Biochemist: The target is TusA, a sulfur carrier protein from Gilliamella, and the binder is a 69-residue minibinder.

The target sequence, which may be one domain of the protein, is MKADKELNTTGLRCPEPIMMVRKTMRELAVGQVLLVIADDLATTRDIPSFCRHMDHELLSSQIECPPFYYWIKKMH

The starting binder is QSYKDIAKELWNKLTEEEREDFLEFSAIDRNIGLSYFKYLFRKYMPKESELYSSSEKRRMFEELLNYLQ

Co-folded model of the target and the binder:
């Protein structure tokens, strides 16, 4: 799946991955897609929760084994 | 110095962006909010952060949320 920007948070743990995701999402234009790469298990809960709260679309995720991949579309 | 007083001291040291992020993370998930609180506590009050247990920091976090309501 294509992304307009990649954000690699491997090696980081809560709250640092979600801090970086929030900052990066502020920088995107509406309709752009962010690929987040992570290896903190907490992101499997935190990123879906962030997307729901911020009303952004989690287009796809790959979380069967690390590294984890999340495609997030900025909706507004 | 009460847990509430310590939490308010931390709050006063935060940037506007950090205050916004704290409130948002706490609204998303209390565990994310607590983790961010501990991160900020280490950043701005490192000596105090070493003195208090995880459960005491949770108490400070809860006092701060109650204060901000």
């Amino acid at each position: 799946m294509k992304a307009d920007k990649e954000l690699n948070t491997t090696g980081l743990r809560c709250p640092e991955p979600i801090m970086m995701v929030r900052k990066t999402m502020r920088e995107l234009a509406v309709g752009q897609v962010l690929l987040v790469i992570a290896d903190d298990l907490a992101t499997t809960r935190d990123i879906p929760s962030f997307c729901r709260h911020m009303d952004h679309e989690l287009l796809s995720s790959q979380i069967e084994c690390p590294p984890f991949y999340y495609w997030i579309k900025k909706m507004h | 110095q009460s847990y509430k007083d310590i939490a308010k001291e931390l709050w006063n040291k935060l940037t506007e962006e950090e205050r916004e992020d704290f409130l948002e993370f706490s609204a998303i998930d209390r565990n994310i909010g607590l983790s961010y609180f501990k991160y900020l506590f280490r950043k701005y009050m490192p000596k105090e952060s070493e003195l208090y247990s995880s459960s005491e920091k949770r108490r400070m976090f809860e006092e701060l949320l109650n204060y901000l309501q």

What does the site look like?

Structural biologist: It is mostly helical. One stretch of the target supplies Cys14, Pro15, Glu16, Ile18, Met19, Arg22 and Arg26, and another supplies Arg45, Asp46, Ser49, Phe50, His53 and Met54. Every structure and outcome here is computed, and none is measured. Each candidate is compared with the parent, meaning the best design so far.

Biochemist: The binder's Ile28, in helix 2, rests against the target's Ser49, Phe50 and His53. Is p.Ile28Arg a predicted gain, loss or neutral change for binding?

Structural biologist: A large loss. The candidate has no reliable placement on the target, so its contacts are unknown. A long, charged side chain probably suits the surface around Phe50 poorly.

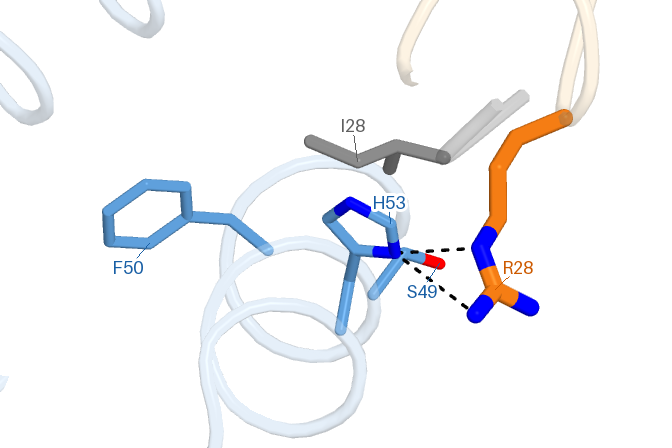
The p.Ile28Arg substitution, with the old side chain gray, the new one orange, and target residues Ser49, Phe50 and His53 blue. Throughout, dashed lines are the polar contacts of just the one model drawn; some don't hold up in repeat predictions, and the text doesn't count them.

Biochemist: Asp29, in a binder loop, forms a salt bridge with target Arg45 but lies near the like-charged Asp46. With p.Asp29Asn, would the binder be expected to hold on more firmly?

Structural biologist: No, about as firmly, so the parent stays. Asn29 only grazes those two residues. Binder Ser35 gains contact with target Cys14, while binder Tyr36 and Tyr39 lose target Pro15. Removing the charge may cancel an attraction and a repulsion together.

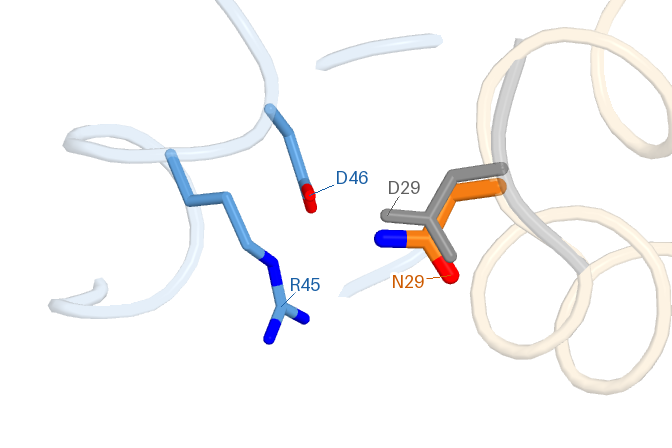
The p.Asp29Asn substitution beside target Arg45 and Asp46.

Biochemist: Phe25, in binder helix 2, lies against the target's Ile18, Met19 and Arg22. Would p.Phe25Leu make predicted binding weaker or stronger?

Structural biologist: Weaker, most likely. Leucine keeps Met19 and Arg22 but misses Ile18. Binder Glu17 and Asp21 lose their salt bridges to target Arg26, and binder Tyr39 leaves Pro15, although Ser35 picks up target Cys14. The smaller side chain seems to underfill the patch.

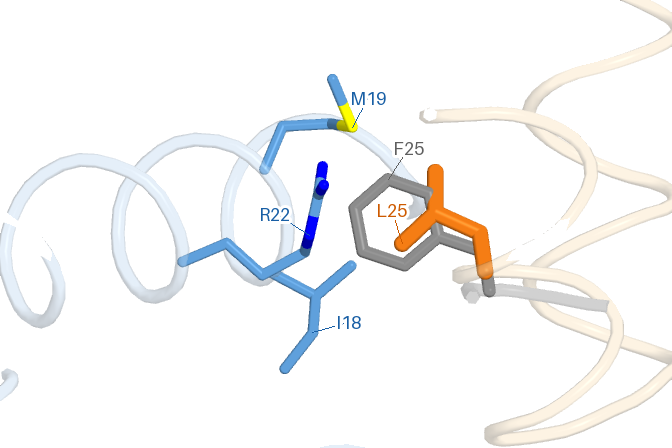
The p.Phe25Leu substitution with target Ile18, Met19 and Arg22.

Biochemist: Back at binder Ile28, against target Ser49, Phe50 and His53, how would you label p.Ile28Phe: gain, loss or neutral?

Structural biologist: A large predicted loss. The ring touches Phe50 and His53 but gives up Ser49. Being hydrophobic is apparently not enough, and I suspect the spot needs isoleucine's compact, branched shape.

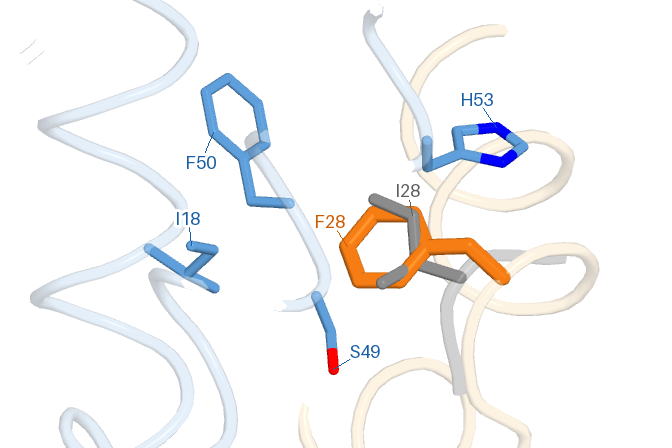
The p.Ile28Phe substitution among target Ile18, Ser49, Phe50 and His53.

Biochemist: In binder helix 3, Tyr36 covers the target's Pro15 and Met19. Would p.Tyr36Arg give a firmer hold?

Structural biologist: No, a far less firm one is predicted, and no convincing bound arrangement emerges. The likely cause is trading an aromatic ring for a charge over two nonpolar residues.

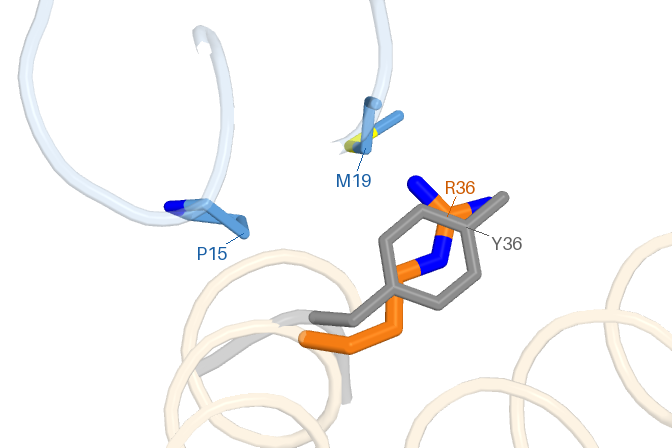
The p.Tyr36Arg substitution beside target Pro15 and Met19.

Biochemist: Ala27, in binder helix 2, just brushes target His53. Would binding be weaker or stronger with p.Ala27Pro?

Structural biologist: Much weaker, by prediction, with no dependable model of the complex. Proline lacks the backbone amide hydrogen that a helix uses, so it may distort the turn carrying the binder's Ile28.

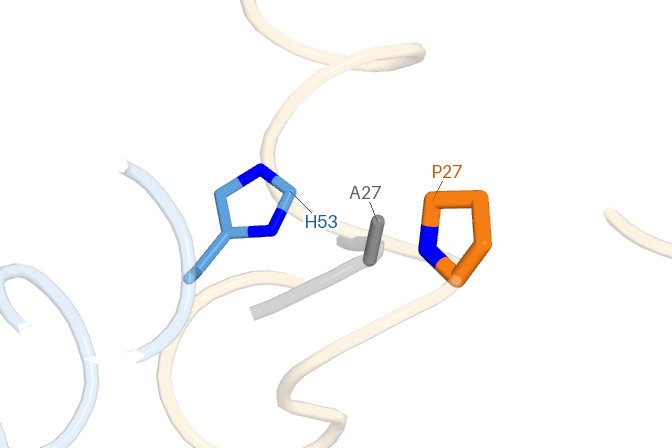
The p.Ala27Pro substitution near target His53.

Biochemist: What about p.Phe25Asp, replacing the binder ring that meets target Ile18, Met19 and Arg22? Gain, loss or neutral?

Structural biologist: A large predicted loss, and the binder's position becomes uncertain. Aspartate could in principle pair with Arg22, but it probably leaves Ile18 and Met19 uncovered, and burying a carboxylate is costly.

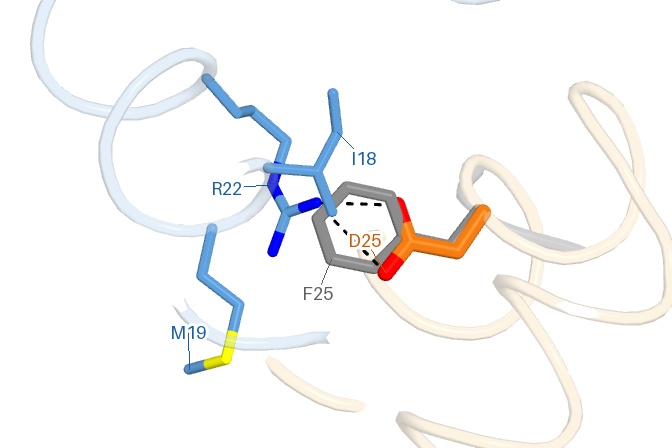
The p.Phe25Asp substitution with target Ile18, Met19 and Arg22.

Biochemist: If p.Ile28Asn replaces the binder's isoleucine on target Ser49, Phe50 and His53, is the modelled hold firmer?

Structural biologist: No, less firm. Asn28 makes a hydrogen bond to Ser49 and still meets His53, but loses Phe50. The polar bond seems not to repay the lost packing, though a size close to isoleucine's may explain why it costs less than arginine or phenylalanine.

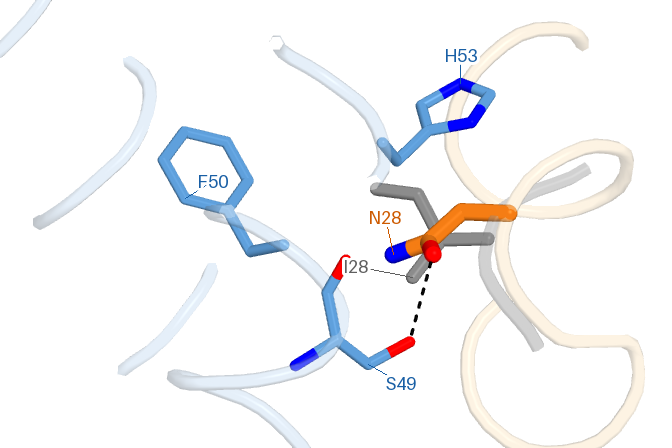
The p.Ile28Asn substitution beside target Ser49, Phe50 and His53.

Biochemist: Asn31, in binder helix 3, makes only glancing contact with target Arg45. Is p.Asn31Glu expected to weaken or strengthen binding?

Structural biologist: Probably neither, and the parent is kept. Glu31 finds no lasting partner, while binder Ser35 adds target Cys14. The position may be too peripheral for an acid to engage Arg45.

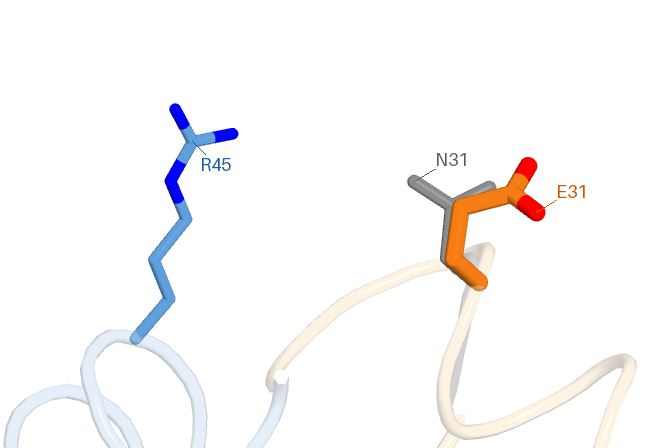
The p.Asn31Glu substitution near target Arg45.

Biochemist: Next along that binder helix, Ile32 leans on target Asp46. Does p.Ile32Arg count as a gain, a loss or neutral?

Structural biologist: A large predicted loss. One might picture a salt bridge to Asp46, but the candidate cannot be placed with confidence. Perhaps arginine is too long for the space, or is repelled by the target's nearby Arg45.

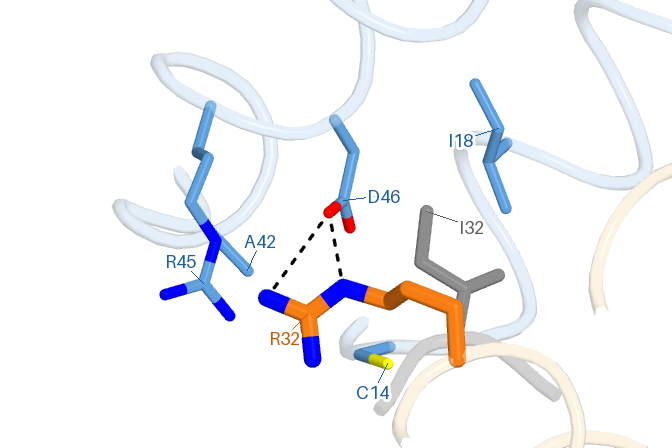
The p.Ile32Arg substitution among target Cys14, Ile18, Ala42, Arg45 and Asp46.

Biochemist: Glu24, in binder helix 2, forms a salt bridge with target Arg22 and touches Met54. Would the binder grip more firmly with p.Glu24Arg?

Structural biologist: No, far less firmly in the prediction, which yields no trustworthy binding geometry. Reversing the charge presumably sets a bulky cation against Arg22.

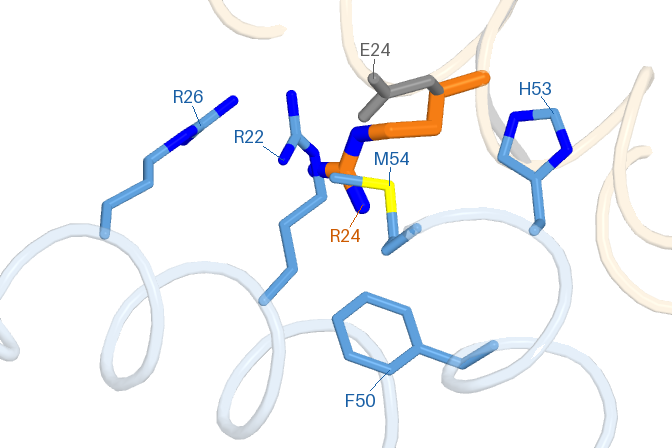
The p.Glu24Arg candidate laid onto the parent's pose, with target Arg22, Arg26, Phe50, His53 and Met54.

Biochemist: Glu20, in the same binder helix, has no persistent contact with the target. Weaker or stronger with p.Glu20Arg?

Structural biologist: Weaker, the prediction suggests. Arg20 sits close to the target's Arg22 and Arg26, and repulsion probably outweighs a new contact between binder Ser35 and target Cys14. Even a position without a direct partner can feel the target's charge.

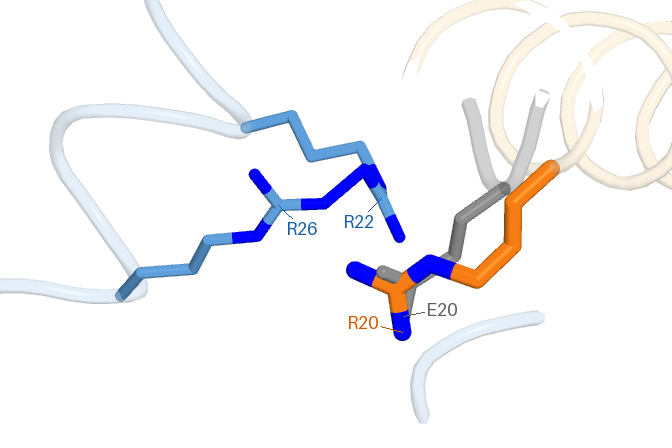
The p.Glu20Arg substitution near target Arg22 and Arg26.

Biochemist: Binder Ala27 scarcely reaches target His53. Which label fits p.Ala27Trp: gain, loss or neutral?

Structural biologist: A predicted loss. Trp27 does settle against His53, and binder Ser35 gains target Cys14, so the contacts don't explain the result. The large, rigid ring may be awkward to accommodate.

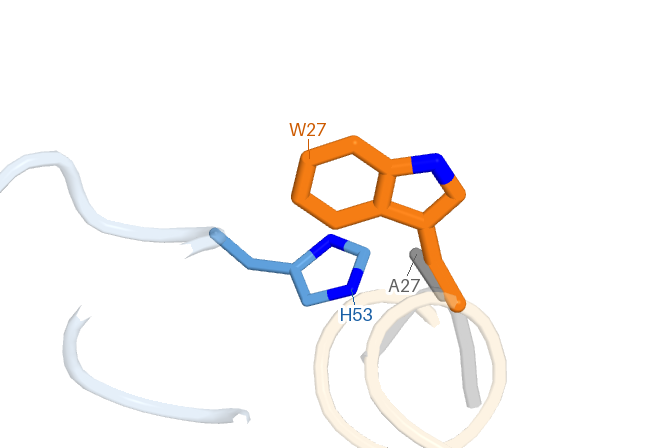
The p.Ala27Trp substitution beside target His53.

Biochemist: Suppose p.Glu24Gln neutralizes the binder glutamate that pairs with target Arg22 and touches Met54. Is the expected hold firmer?

Structural biologist: No, about as firm as before, so it is not carried forward. Gln24 exchanges those contacts for a hydrogen bond to target His53. The salt bridge looks replaceable, which suggests that arginine's cost here comes mainly from the charge or bulk it adds.

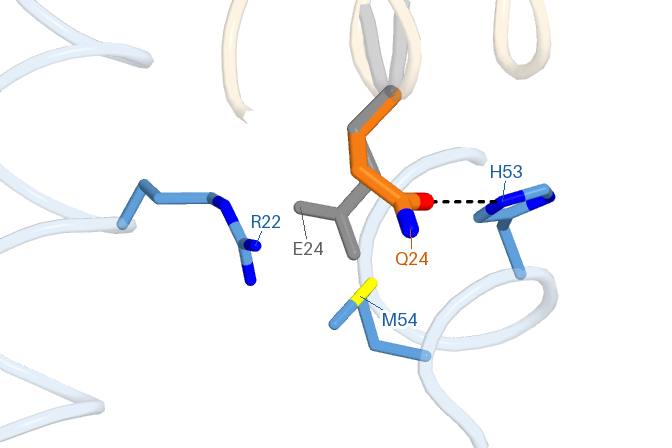
The p.Glu24Gln substitution with target Arg22, His53 and Met54.

Biochemist: Tyr39, in binder helix 3, sits on the target's Pro15 and Met19. Would p.Tyr39Trp make modelled binding weaker or stronger?

Structural biologist: Stronger, most likely, and this candidate becomes the parent. Trp39 keeps the same partners, and binder Glu24 gains packing against target His53. The broader ring plausibly covers the nonpolar patch more fully.

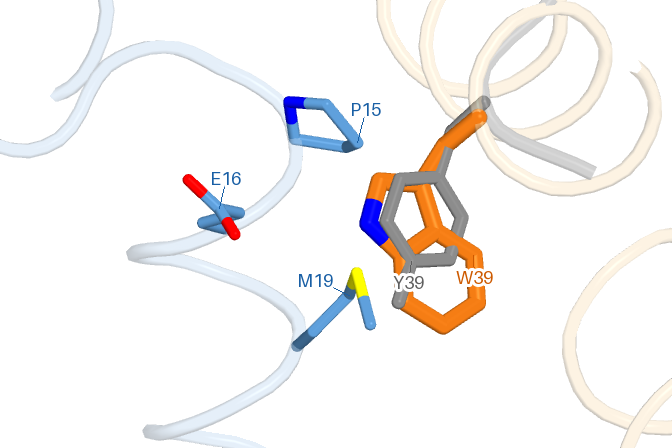
The p.Tyr39Trp substitution beside target Pro15, Glu16 and Met19.

Biochemist: With Trp39 in place, binder Ala27 still only skims target His53. Is p.Ala27Leu a gain, a loss or neutral?

Structural biologist: Neutral for predicted binding, so the parent keeps alanine. Leu27 rests on His53, while binder Glu24 shifts its packing from target His53 and Met54 to Arg22. The contacts may simply be redistributed without net benefit.

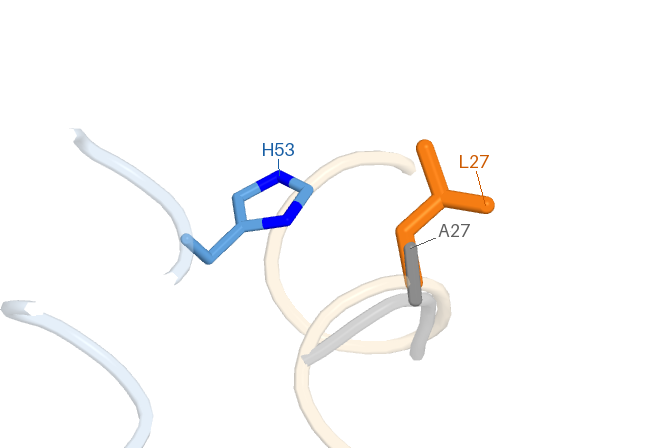
The p.Ala27Leu substitution near target His53.

Biochemist: If p.Ala27Lys replaces that same alanine, with its faint touch on target His53, does the binder hold on more firmly?

Structural biologist: Yes, more firmly by prediction, and this becomes the parent, with Trp39 retained. Lys27 lies against His53, and binder Glu20 gains a salt bridge to target Arg26, although Glu24 stops packing against target His53 and Met54. Leucine and tryptophan also reach His53, so that contact alone cannot be the explanation. Lysine's flexible stem and water-friendly tip may suit this edge, and the new salt bridge may help.

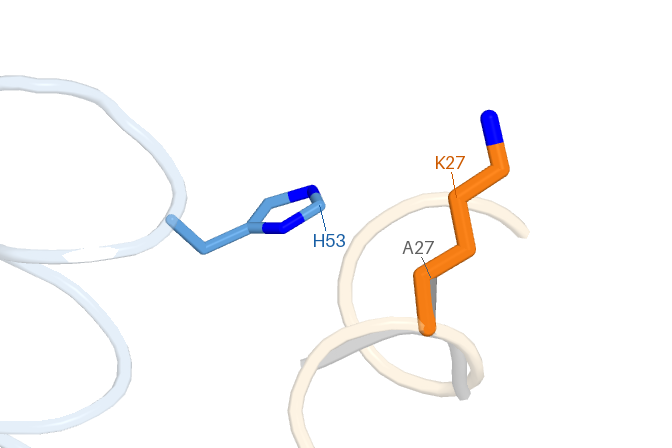
The p.Ala27Lys substitution beside target His53.

Biochemist: The binder's Trp39 spans target Pro15 and Met19. Would p.Trp39Val leave binding weaker or stronger?

Structural biologist: Much weaker, according to the prediction, so tryptophan stays. Val39 reaches only Pro15, and binder Tyr36 loses its own contact with that proline. Valine is probably too short, consistent with tryptophan doing better than tyrosine here.

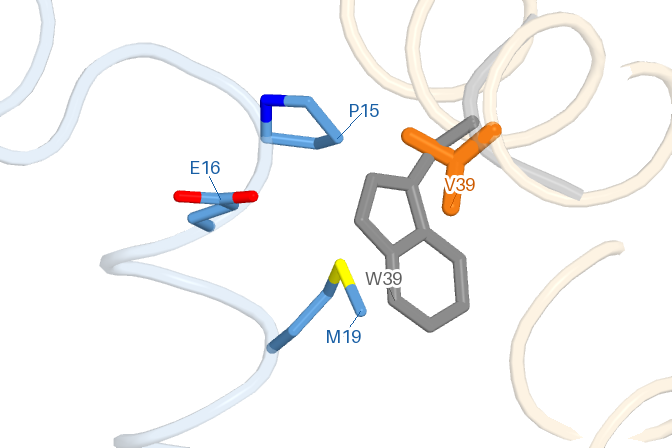
The p.Trp39Val substitution with target Pro15, Glu16 and Met19.

Biochemist: Which design comes out best overall?

Structural biologist: The one carrying p.Tyr39Trp and p.Ala27Lys, which is predicted to bind better than the starting binder. Its sequence is QSYKDIAKELWNKLTEEEREDFLEFSKIDRNIGLSYFKWLFRKYMPKESELYSSSEKRRMFEELLNYLQ

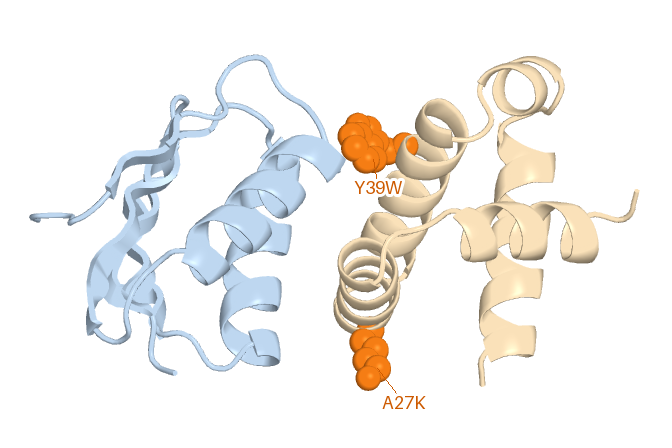
The whole final complex, with the target pale blue, the binder pale orange, and the substituted side chains Lys27 and Trp39 as orange spheres.

Biochemist: So what does this target want from a binder?

Structural biologist: The predictions favor a well-fitted nonpolar core. That means binder Phe25 across target Ile18, Met19 and Arg22, compact Ile28 on target Ser49, Phe50 and His53, and Ile32 against target Asp46. Over the target's Pro15 and Met19 they favor large aromatic rings, the binder's Tyr36 and Trp39.

Around that core, they favor acids facing the target's Arg22 and Arg26, supplied by binder Glu17, Glu20 and Asp21. Binder position 24 accepts glutamate or glutamine, with Glu24 hydrogen bonding to target His53 in the final model. Position 29 tolerates asparagine, position 31 tolerates glutamate, and lysine does best of the residues tried at 27.

They disfavor arginine at binder positions 20, 24, 28, 32 and 36, smaller side chains at 25 and 39, an aromatic or polar replacement at 28, and proline or tryptophan at 27.